A tryptophan on a helix stands out in this site on the cupin type-2 domain-containing protein from Alphaproteobacteria, alongside strands bearing phenylalanines, glutamates and a histidine. The binder is a nanobody (VHH). Every structure here is computed, and every statement about binding is inferred from those structures rather than measured.

Target sequence: MAEKPTEATGLFDTYFQLRADGAAIPMAVTPSFWAELGTEALPFAGWLVSSFDMQPGTTHWECHPKGDELVVVLSGGIEVEFEGRTLSVAAGQTGFIPRGLWHRIVTREPSRTLFLTAGEGTEHRG

Starting nanobody: QVQLVETGGGLVQPGGSLRLSCTASGFTSYISLMTWYRQAPGKQRELVAVILLHRLAENYTDSVRGRFTISRDNTKNMVYLQMNSLKPEDTAVYYCNVNKDKSWGQGTQVTVSS

Predicted structure:
């Protein structure tokens, strides 16, 4: 079990998983983090707290059928495009992404974001 | 099963450049994570670069940061690794992987020699 931090952590150096029992478990963001997440090397359950410096571009469509997602914009701005509507999220705002809704992220300017993602069963389409 | 074909390796002098390609086929689910690994003789396979497609985010092992760039062709299931300023320590067989699949391709040999 990873030790609880006793000093502030950098958003891009440490992610957290939030377990159903209320535990917040720190995870070092190494180059191999995404390759290891959810494997024996880095077990994962619950919600993932992750951060990204997002460049202009459009992600592929995805859906989280078993859990909601929040996106917080720390700087810049993004659009969360759903089927039939678009949600603009400016700096200082939180976008709510309901479970079961197909969406993609449209970034038009460099943006710093924080995601809280209930993490199992994510589906993608092109 | 996922089939991975790596191409673009070769012999190059220090300071040179190569562009590796990875073609993924035979998958039954959408690819969301693509990685490049390398394995030098006598060493364990190590991660070189990763791209997380649903965030358009990338990361690199420290020894290649600033020299290598991972990218994707959105119109095809292809990923690239642009390798600049190559050094002898970059000599290895390079492999791509998708969605942490247990399948591996044959890899492509990169040799950096003066």
């Amino acid at each position: 079990m990873a030790e609880k931090p006793t000093e502030a952590t950098g958003l891009f150096d440490t992610y957290f998983q939030l377990r159903a029992d209320g535990a917040a478990i720190p995870m070092a963001v190494t180059p191999s983090f995404w390759a290891e997440l959810g494997t024996e090397a880095l077990p994962f359950a619950g919600w993932l707290v992750s951060s990204f410096d997002m460049q202009p571009g459009t992600t592929h469509w995805e859906c989280h059928p078993k859990g909601d997602e929040l996106v917080v914009v720390l700087s810049g701005g993004i659009e969360v495009e759903f089927e039939g509507r678009t949600l603009s999220v400016a700096a200082g705002q939180t976008g709510f992404i309901p479970r079961g809704l197909w969406h993609r992220i449209v970034t038009r300017e460099p943006s710093r974001t924080l995601f809280l993602t209930a993490g199992e069963g994510t589906e993608h389409r092109g | 099963q996922v089939q991975l074909v790596e191409t673009g390796g070769g012999l190059v002098q220090p300071g040179g450049s190569l562009r590796l390609s990875c073609t993924a086929s035979g998958f039954t689910s959408y690819i969301s994570l693509m990685t490049w690994y390398r394995q030098a003789p006598g060493k364990q396979r190590e991660l070189v670069a990763v791209i997380l497609l649903h965030r358009l985010a990338e990361n690199y092992t420290d020894s290649v940061r600033g020299r290598f760039t991972i990218s994707r062709d959105n119109t095809k299931n292809m990923v690239y690794l642009q390798m600049n300023s190559l050094k002898p320590e970059d000599t290895a067989v390079y492999y791509c992987n998708v969605n942490k699949d247990k399948s591996w391709g044959q890899g492509t040999q990169v040799t950096v020699s003066s």

Residues are numbered sequentially, not by an antibody scheme. Mutations are always in the binder and are made on the template, the best design so far, which is initially the starting nanobody.

## Design 1

Mutating leucine 53 to glutamine, arginine 55 to tryptophan and alanine 57 to asparagine is predicted to impair binding severely. Arg55 forms salt bridges with target Glu62 and Glu69 and lies against Phe52 and Phe115, whereas tryptophan finds no stable partner. That loss probably outweighs the new hydrogen bond from Gln53 to target His60.

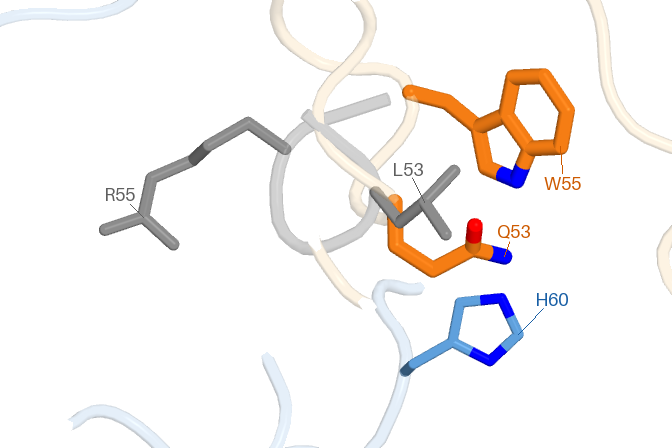
Arginine 55 to tryptophan and leucine 53 to glutamine near target His60, with the old binder overlaid on the new pose (old side chains gray, new orange, target blue). The close-ups each come from a single predicted structure, whose polar contacts are dashed; the description keeps to bonds found in a majority of the models.

## Design 2

With tyrosine 30 to aspartate, leucine 53 to phenylalanine and leucine 56 to isoleucine, the design scores below the template. In CDR1, Tyr30 hydrogen-bonds to target His60 and covers His124, Arg125 and Gly126. The short, charged aspartate only grazes His124, a plausible source of the decline.

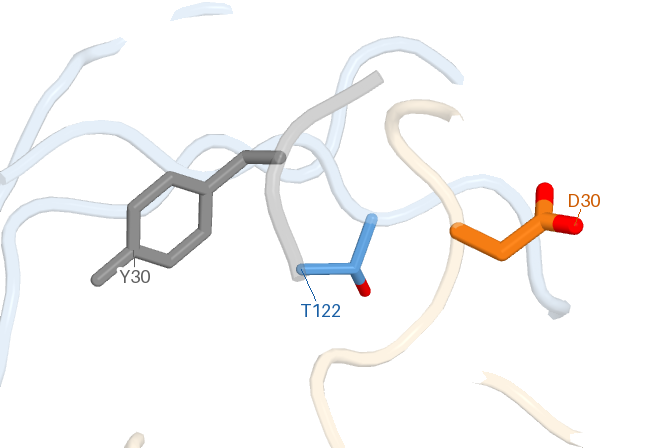
Tyrosine 30 to aspartate near target Thr122, with the old binder overlaid on the new pose.

## Design 3

Changing tyrosine 30 to proline, serine 32 to tyrosine and leucine 53 to valine is predicted to diminish binding. Pro30 keeps target His124 and Arg125 but loses His60 and Gly126. Binder His54 and Arg72 also lose contacts, so the cause may be shared.

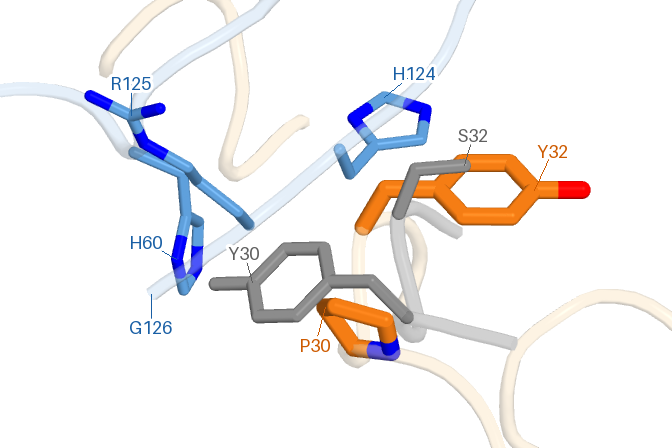
Tyrosine 30 to proline and serine 32 to tyrosine, with target His60, His124, Arg125 and Gly126.

## Design 4

Together, serine 32 to tyrosine, leucine 53 to alanine and alanine 57 to tyrosine are predicted to improve binding, and all enter the template. In CDR2, Tyr57 reaches target Trp34 as well as Phe52, while Tyr32 stays against target His124. Added aromatic packing may offset the hydrogen bonds to target His60 that binder Tyr30 and Arg72 lose, though no single mutation can be credited.

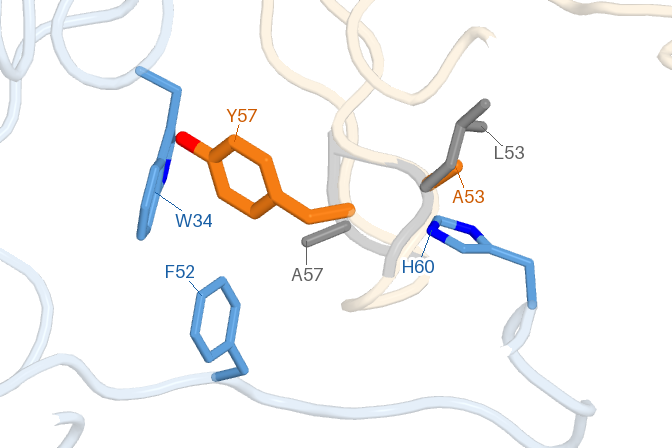
Alanine 57 to tyrosine and leucine 53 to alanine, with target Trp34, Phe52 and His60.

## Design 5

The design carrying leucine 52 to phenylalanine and leucine 56 to lysine is expected to be a weaker binder. Binder Leu52 spans target Trp34 and Phe52, but the more rigid ring meets only Trp34. Lys56 keeps target Gly57 while giving up Thr58 and Thr59.

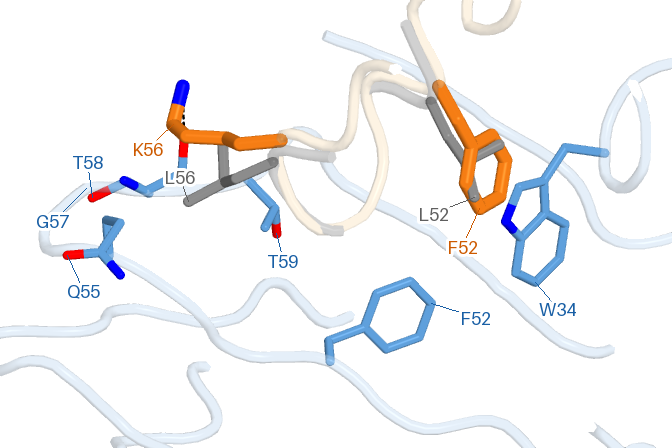
Leucine 56 to lysine and leucine 52 to phenylalanine, with target Trp34, Phe52 and Gly57 through Thr59.

## Design 6

Combining tyrosine 30 to leucine, tyrosine 32 to histidine and tyrosine 57 to threonine scores far below the template. Leu30 and His32 keep the same partners, but Thr57 misses target Trp34, and binder His54 and Asn59 lose packing. The smaller side chains may collectively fill the interface less well.

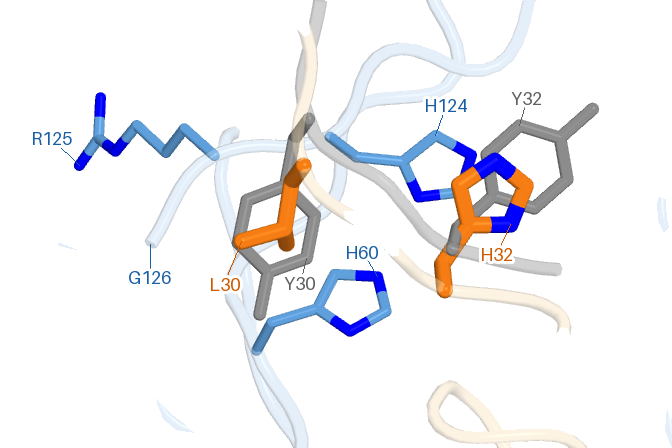
Tyrosine 30 to leucine and tyrosine 32 to histidine, with target His60, His124, Arg125 and Gly126.

## Design 7

Mutating leucine 52 to phenylalanine and lysine 100 to aspartate is predicted to diminish binding sharply. The complex cannot be modelled reliably, so its contacts are unknown. In the template, Lys100 of CDR3 hydrogen-bonds to the backbone of target Trp34 and Leu37, a donor role that aspartate presumably cannot fill.

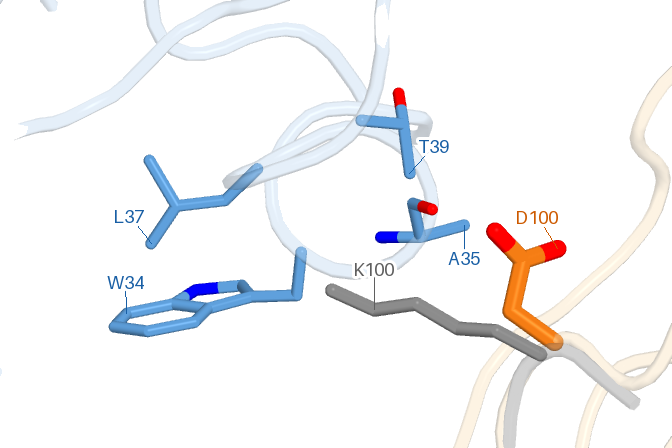
Lysine 100 to aspartate, overlaid on the template's pose, with target Trp34, Ala35, Leu37 and Thr39.

## Design 8

Arginine 55 to histidine, alone, is predicted to impair binding. Histidine still rests against target Phe52 and Phe115 but loses the salt bridges to Glu62 and Glu69. This suggests that arginine's reach and positive charge matter beyond its packing.

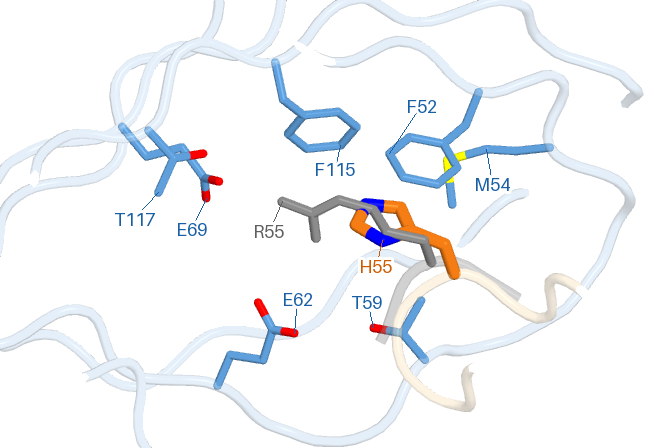
Arginine 55 to histidine, with target Phe52, Glu62, Glu69 and Phe115.

## Design 9

Histidine 54 to glycine, alone, is predicted to boost binding and is carried forward. His54 presses against target His60, Glu62 and His124, whereas glycine scarcely meets the target; binder Leu56 also gains target Met54. Lost packing does not explain the gain, but removing the ring may relieve crowding or let CDR2 relax.

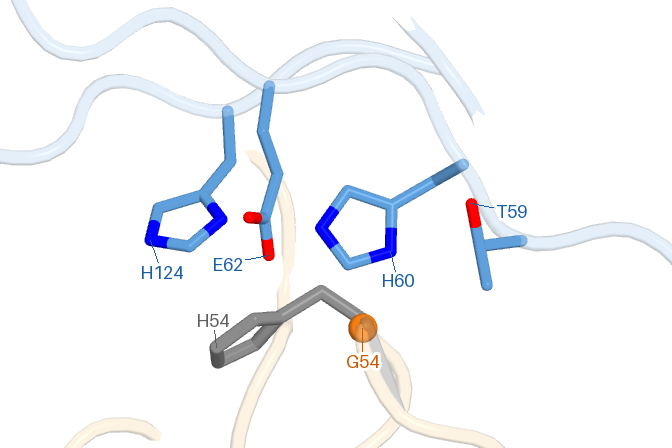
Histidine 54 to glycine, with target Thr59, His60, Glu62 and His124.

## Design 10

With glycine 54 to serine and leucine 56 to glycine, the design is expected to be a stronger binder and becomes the template. Ser54 adds a hydrogen bond to target Glu62 with little bulk. Gly56 abandons target Met54, Gly57 and Thr59, so those contacts seem dispensable, although either mutation could drive the gain.

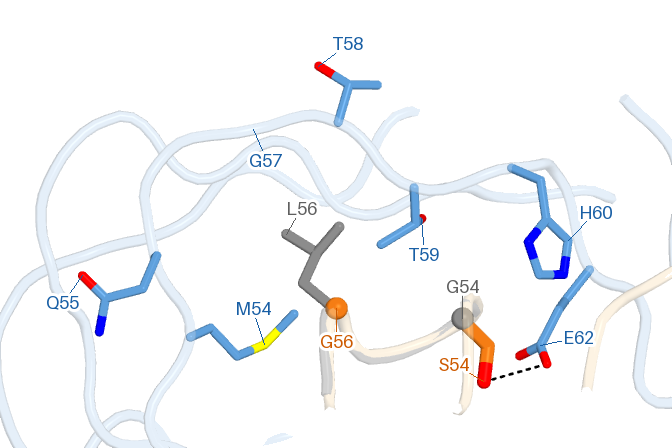
Glycine 54 to serine and leucine 56 to glycine, with target Met54, Gly57, Thr59 and Glu62.

## Design 11

After tyrosine 32 to histidine and leucine 52 to isoleucine, the nanobody is predicted to bind worse. His32 gains a hydrogen bond to target His124, but Ile52 loses target Phe52. The new bond apparently cannot make up for the smaller ring or the altered branching.

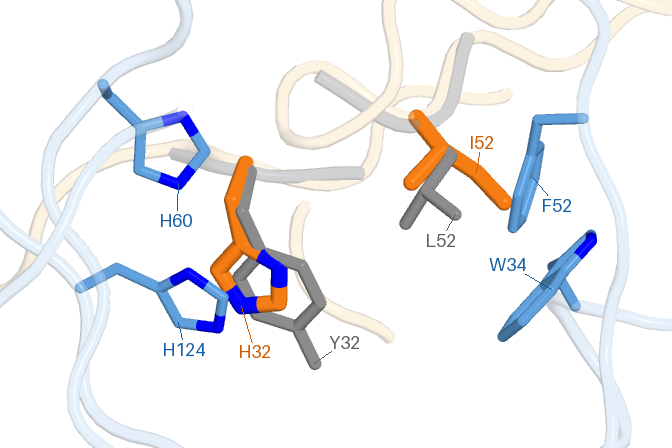
Tyrosine 32 to histidine and leucine 52 to isoleucine, with target Trp34, Phe52, His60 and His124.

## Design 12

Changing tyrosine 32 to serine, leucine 52 to isoleucine and tyrosine 57 to histidine is predicted to impair binding greatly. Ser32 hydrogen-bonds to target His124, Ile52 here keeps both aromatic partners, and His57 loses target Trp34. These modest shifts do not account for so large a drop.

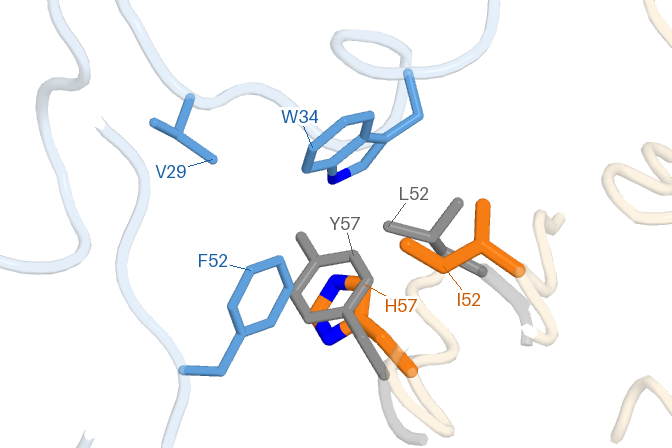
Tyrosine 57 to histidine and leucine 52 to isoleucine, with target Val29, Trp34 and Phe52.

## Design 13

Asparagine 59 to lysine with lysine 100 to valine scores below the template. Lys59 touches target Thr30 in addition to Pro31. Val100 stays against target Ala35, but its nonpolar side chain cannot hydrogen-bond to the backbone of Trp34 and Leu37, which is the likelier cost.

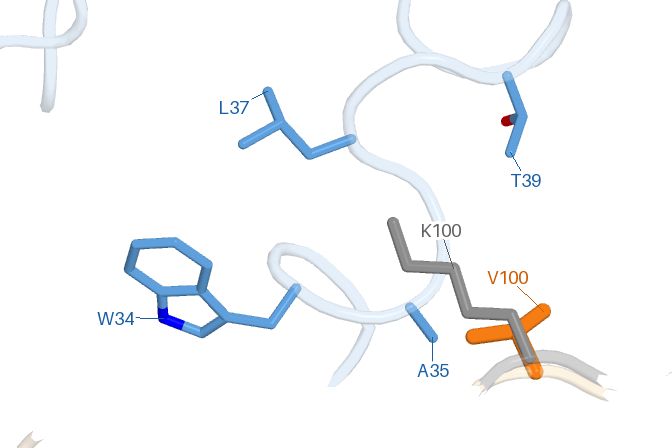
Lysine 100 to valine, with target Trp34, Ala35, Leu37 and Thr39.

## Design 14

Tyrosine 57 to leucine leaves predicted binding essentially unchanged, and the template keeps tyrosine. Leu57 only brushes target Trp34 and Phe52, and binder Lys100 loses its bond to the Trp34 backbone. Close aromatic packing at position 57 therefore appears not to be essential.

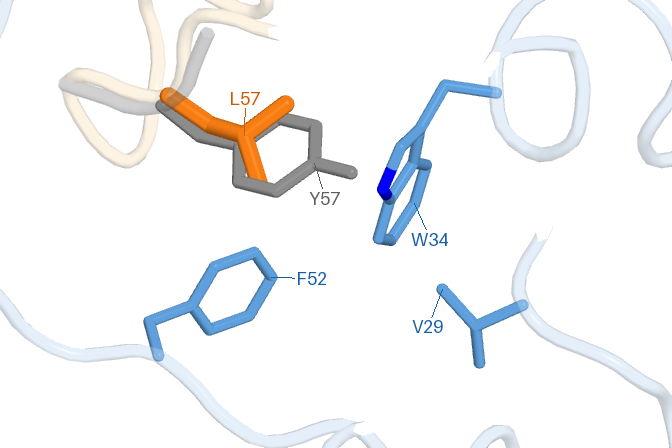
Tyrosine 57 to leucine, with target Val29, Trp34 and Phe52.

## Design 15

The design with tyrosine 30 to serine, tyrosine 57 to lysine and asparagine 59 to arginine is expected to be a much weaker binder. Ser30 loses target His60 and Gly126, Lys57 trades target Trp34 for a bond to the Asp53 backbone, and Arg59 keeps target Pro31. Reduced CDR1 coverage and a charge beside a hydrophobic patch may both contribute.

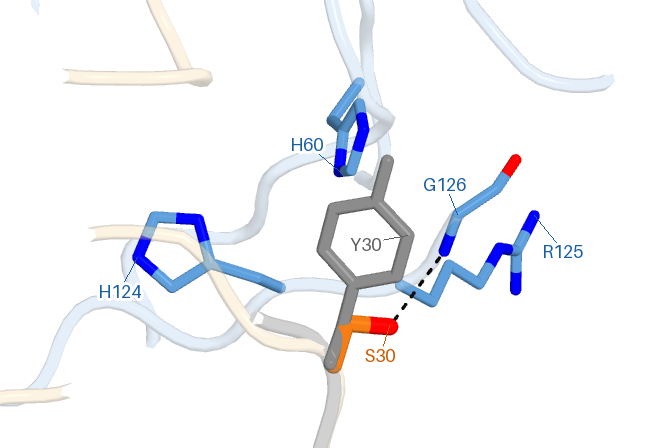
Tyrosine 30 to serine, with target His60, His124, Arg125 and Gly126.

## Design 16

Tyrosine 30 to leucine, serine 54 to lysine and asparagine 59 to glycine are together predicted to diminish binding greatly. Leu30 loses target Arg125 and Gly126, and Gly59 loses target Pro31. Lys54 forms salt bridges with target Glu62 and Glu69, but these may add little because binder Arg55 already engages both.

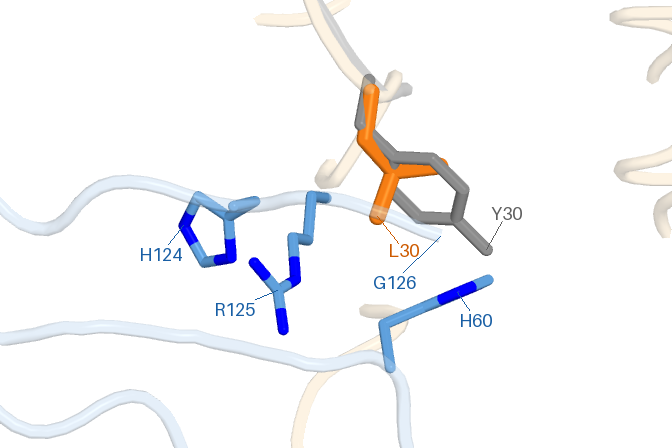
Tyrosine 30 to leucine, with target His60, His124, Arg125 and Gly126.

## Design 17

With threonine 35 to glutamine and serine 54 to arginine, the nanobody is predicted to bind far worse. Position 35 remains marginal to target Ala35, while Arg54 replaces serine's hydrogen bond with salt bridges to target Glu62 and Glu69. A bulky cation next to binder Arg55 may cost more than those bridges return.

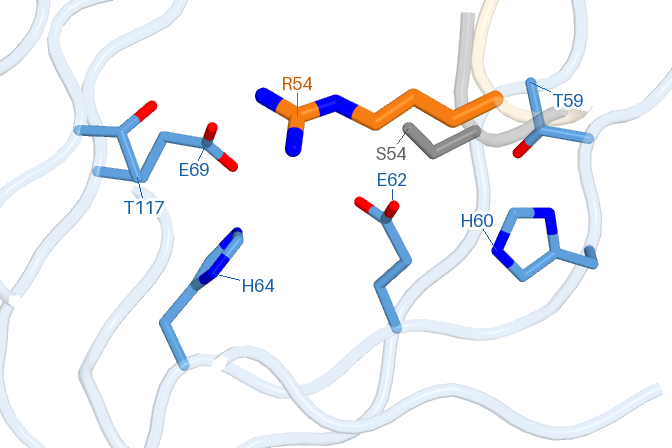
Serine 54 to arginine, with target His60, Glu62, His64 and Glu69.

## Design 18

Serine 54 to phenylalanine scores far below the template. The ring contacts target Trp34, Glu62 and His124, but the hydrogen bond to Glu62 disappears and binder Leu52 loses target Phe52. Bulk here thus seems harmful even without charge.

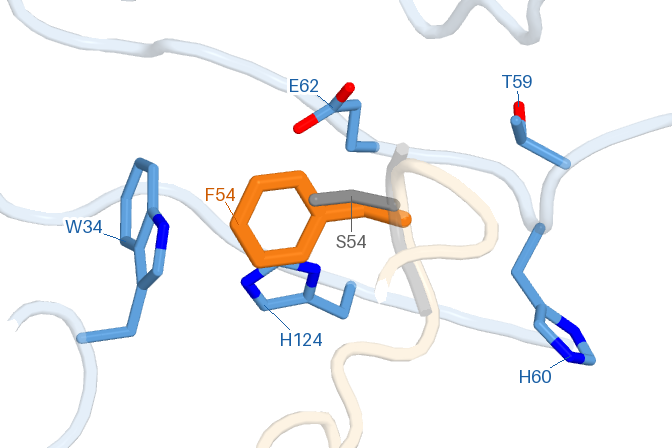
Serine 54 to phenylalanine, with target Trp34, His60, Glu62 and His124.

## The final design and the target's preferences

Design 10 is the best overall and is predicted to bind far better than the starting nanobody, with a confidently modelled interface. It carries serine 32 to tyrosine, leucine 53 to alanine, histidine 54 to serine, leucine 56 to glycine and alanine 57 to tyrosine.

Final nanobody: QVQLVETGGGLVQPGGSLRLSCTASGFTSYIYLMTWYRQAPGKQRELVAVILASRGYENYTDSVRGRFTISRDNTKNMVYLQMNSLKPEDTAVYYCNVNKDKSWGQGTQVTVSS

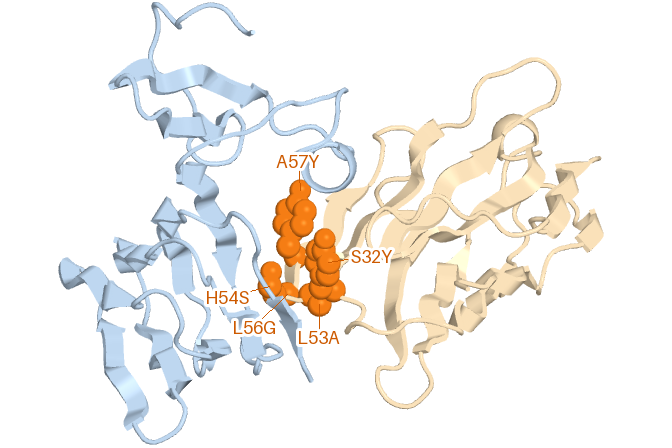
The final complex, with the target pale blue, the binder pale orange and side chains that differ from the start as orange spheres.

The predictions most directly favor two features of CDR2: arginine at position 55, reaching target Glu62 and Glu69 while lying against Phe52 and Phe115, and a small residue at 54, such as serine bonded to target Glu62. Combined mutations give less certain support to tyrosines at 30 and 32 around target His124, leucine at 52 spanning target Trp34 and Phe52, and lysine at 100 donating hydrogen bonds to the target backbone. Position 57 accepts tyrosine or leucine, and positions 53 and 56 can be small.

They disfavor bulk at 54, even when it adds salt bridges or packing, and loss of the charge at 55. Designs that shrink Tyr30, reshape Leu52, replace Lys100 or put asparagine, threonine, histidine or lysine at 57 also score lower, though always alongside other mutations.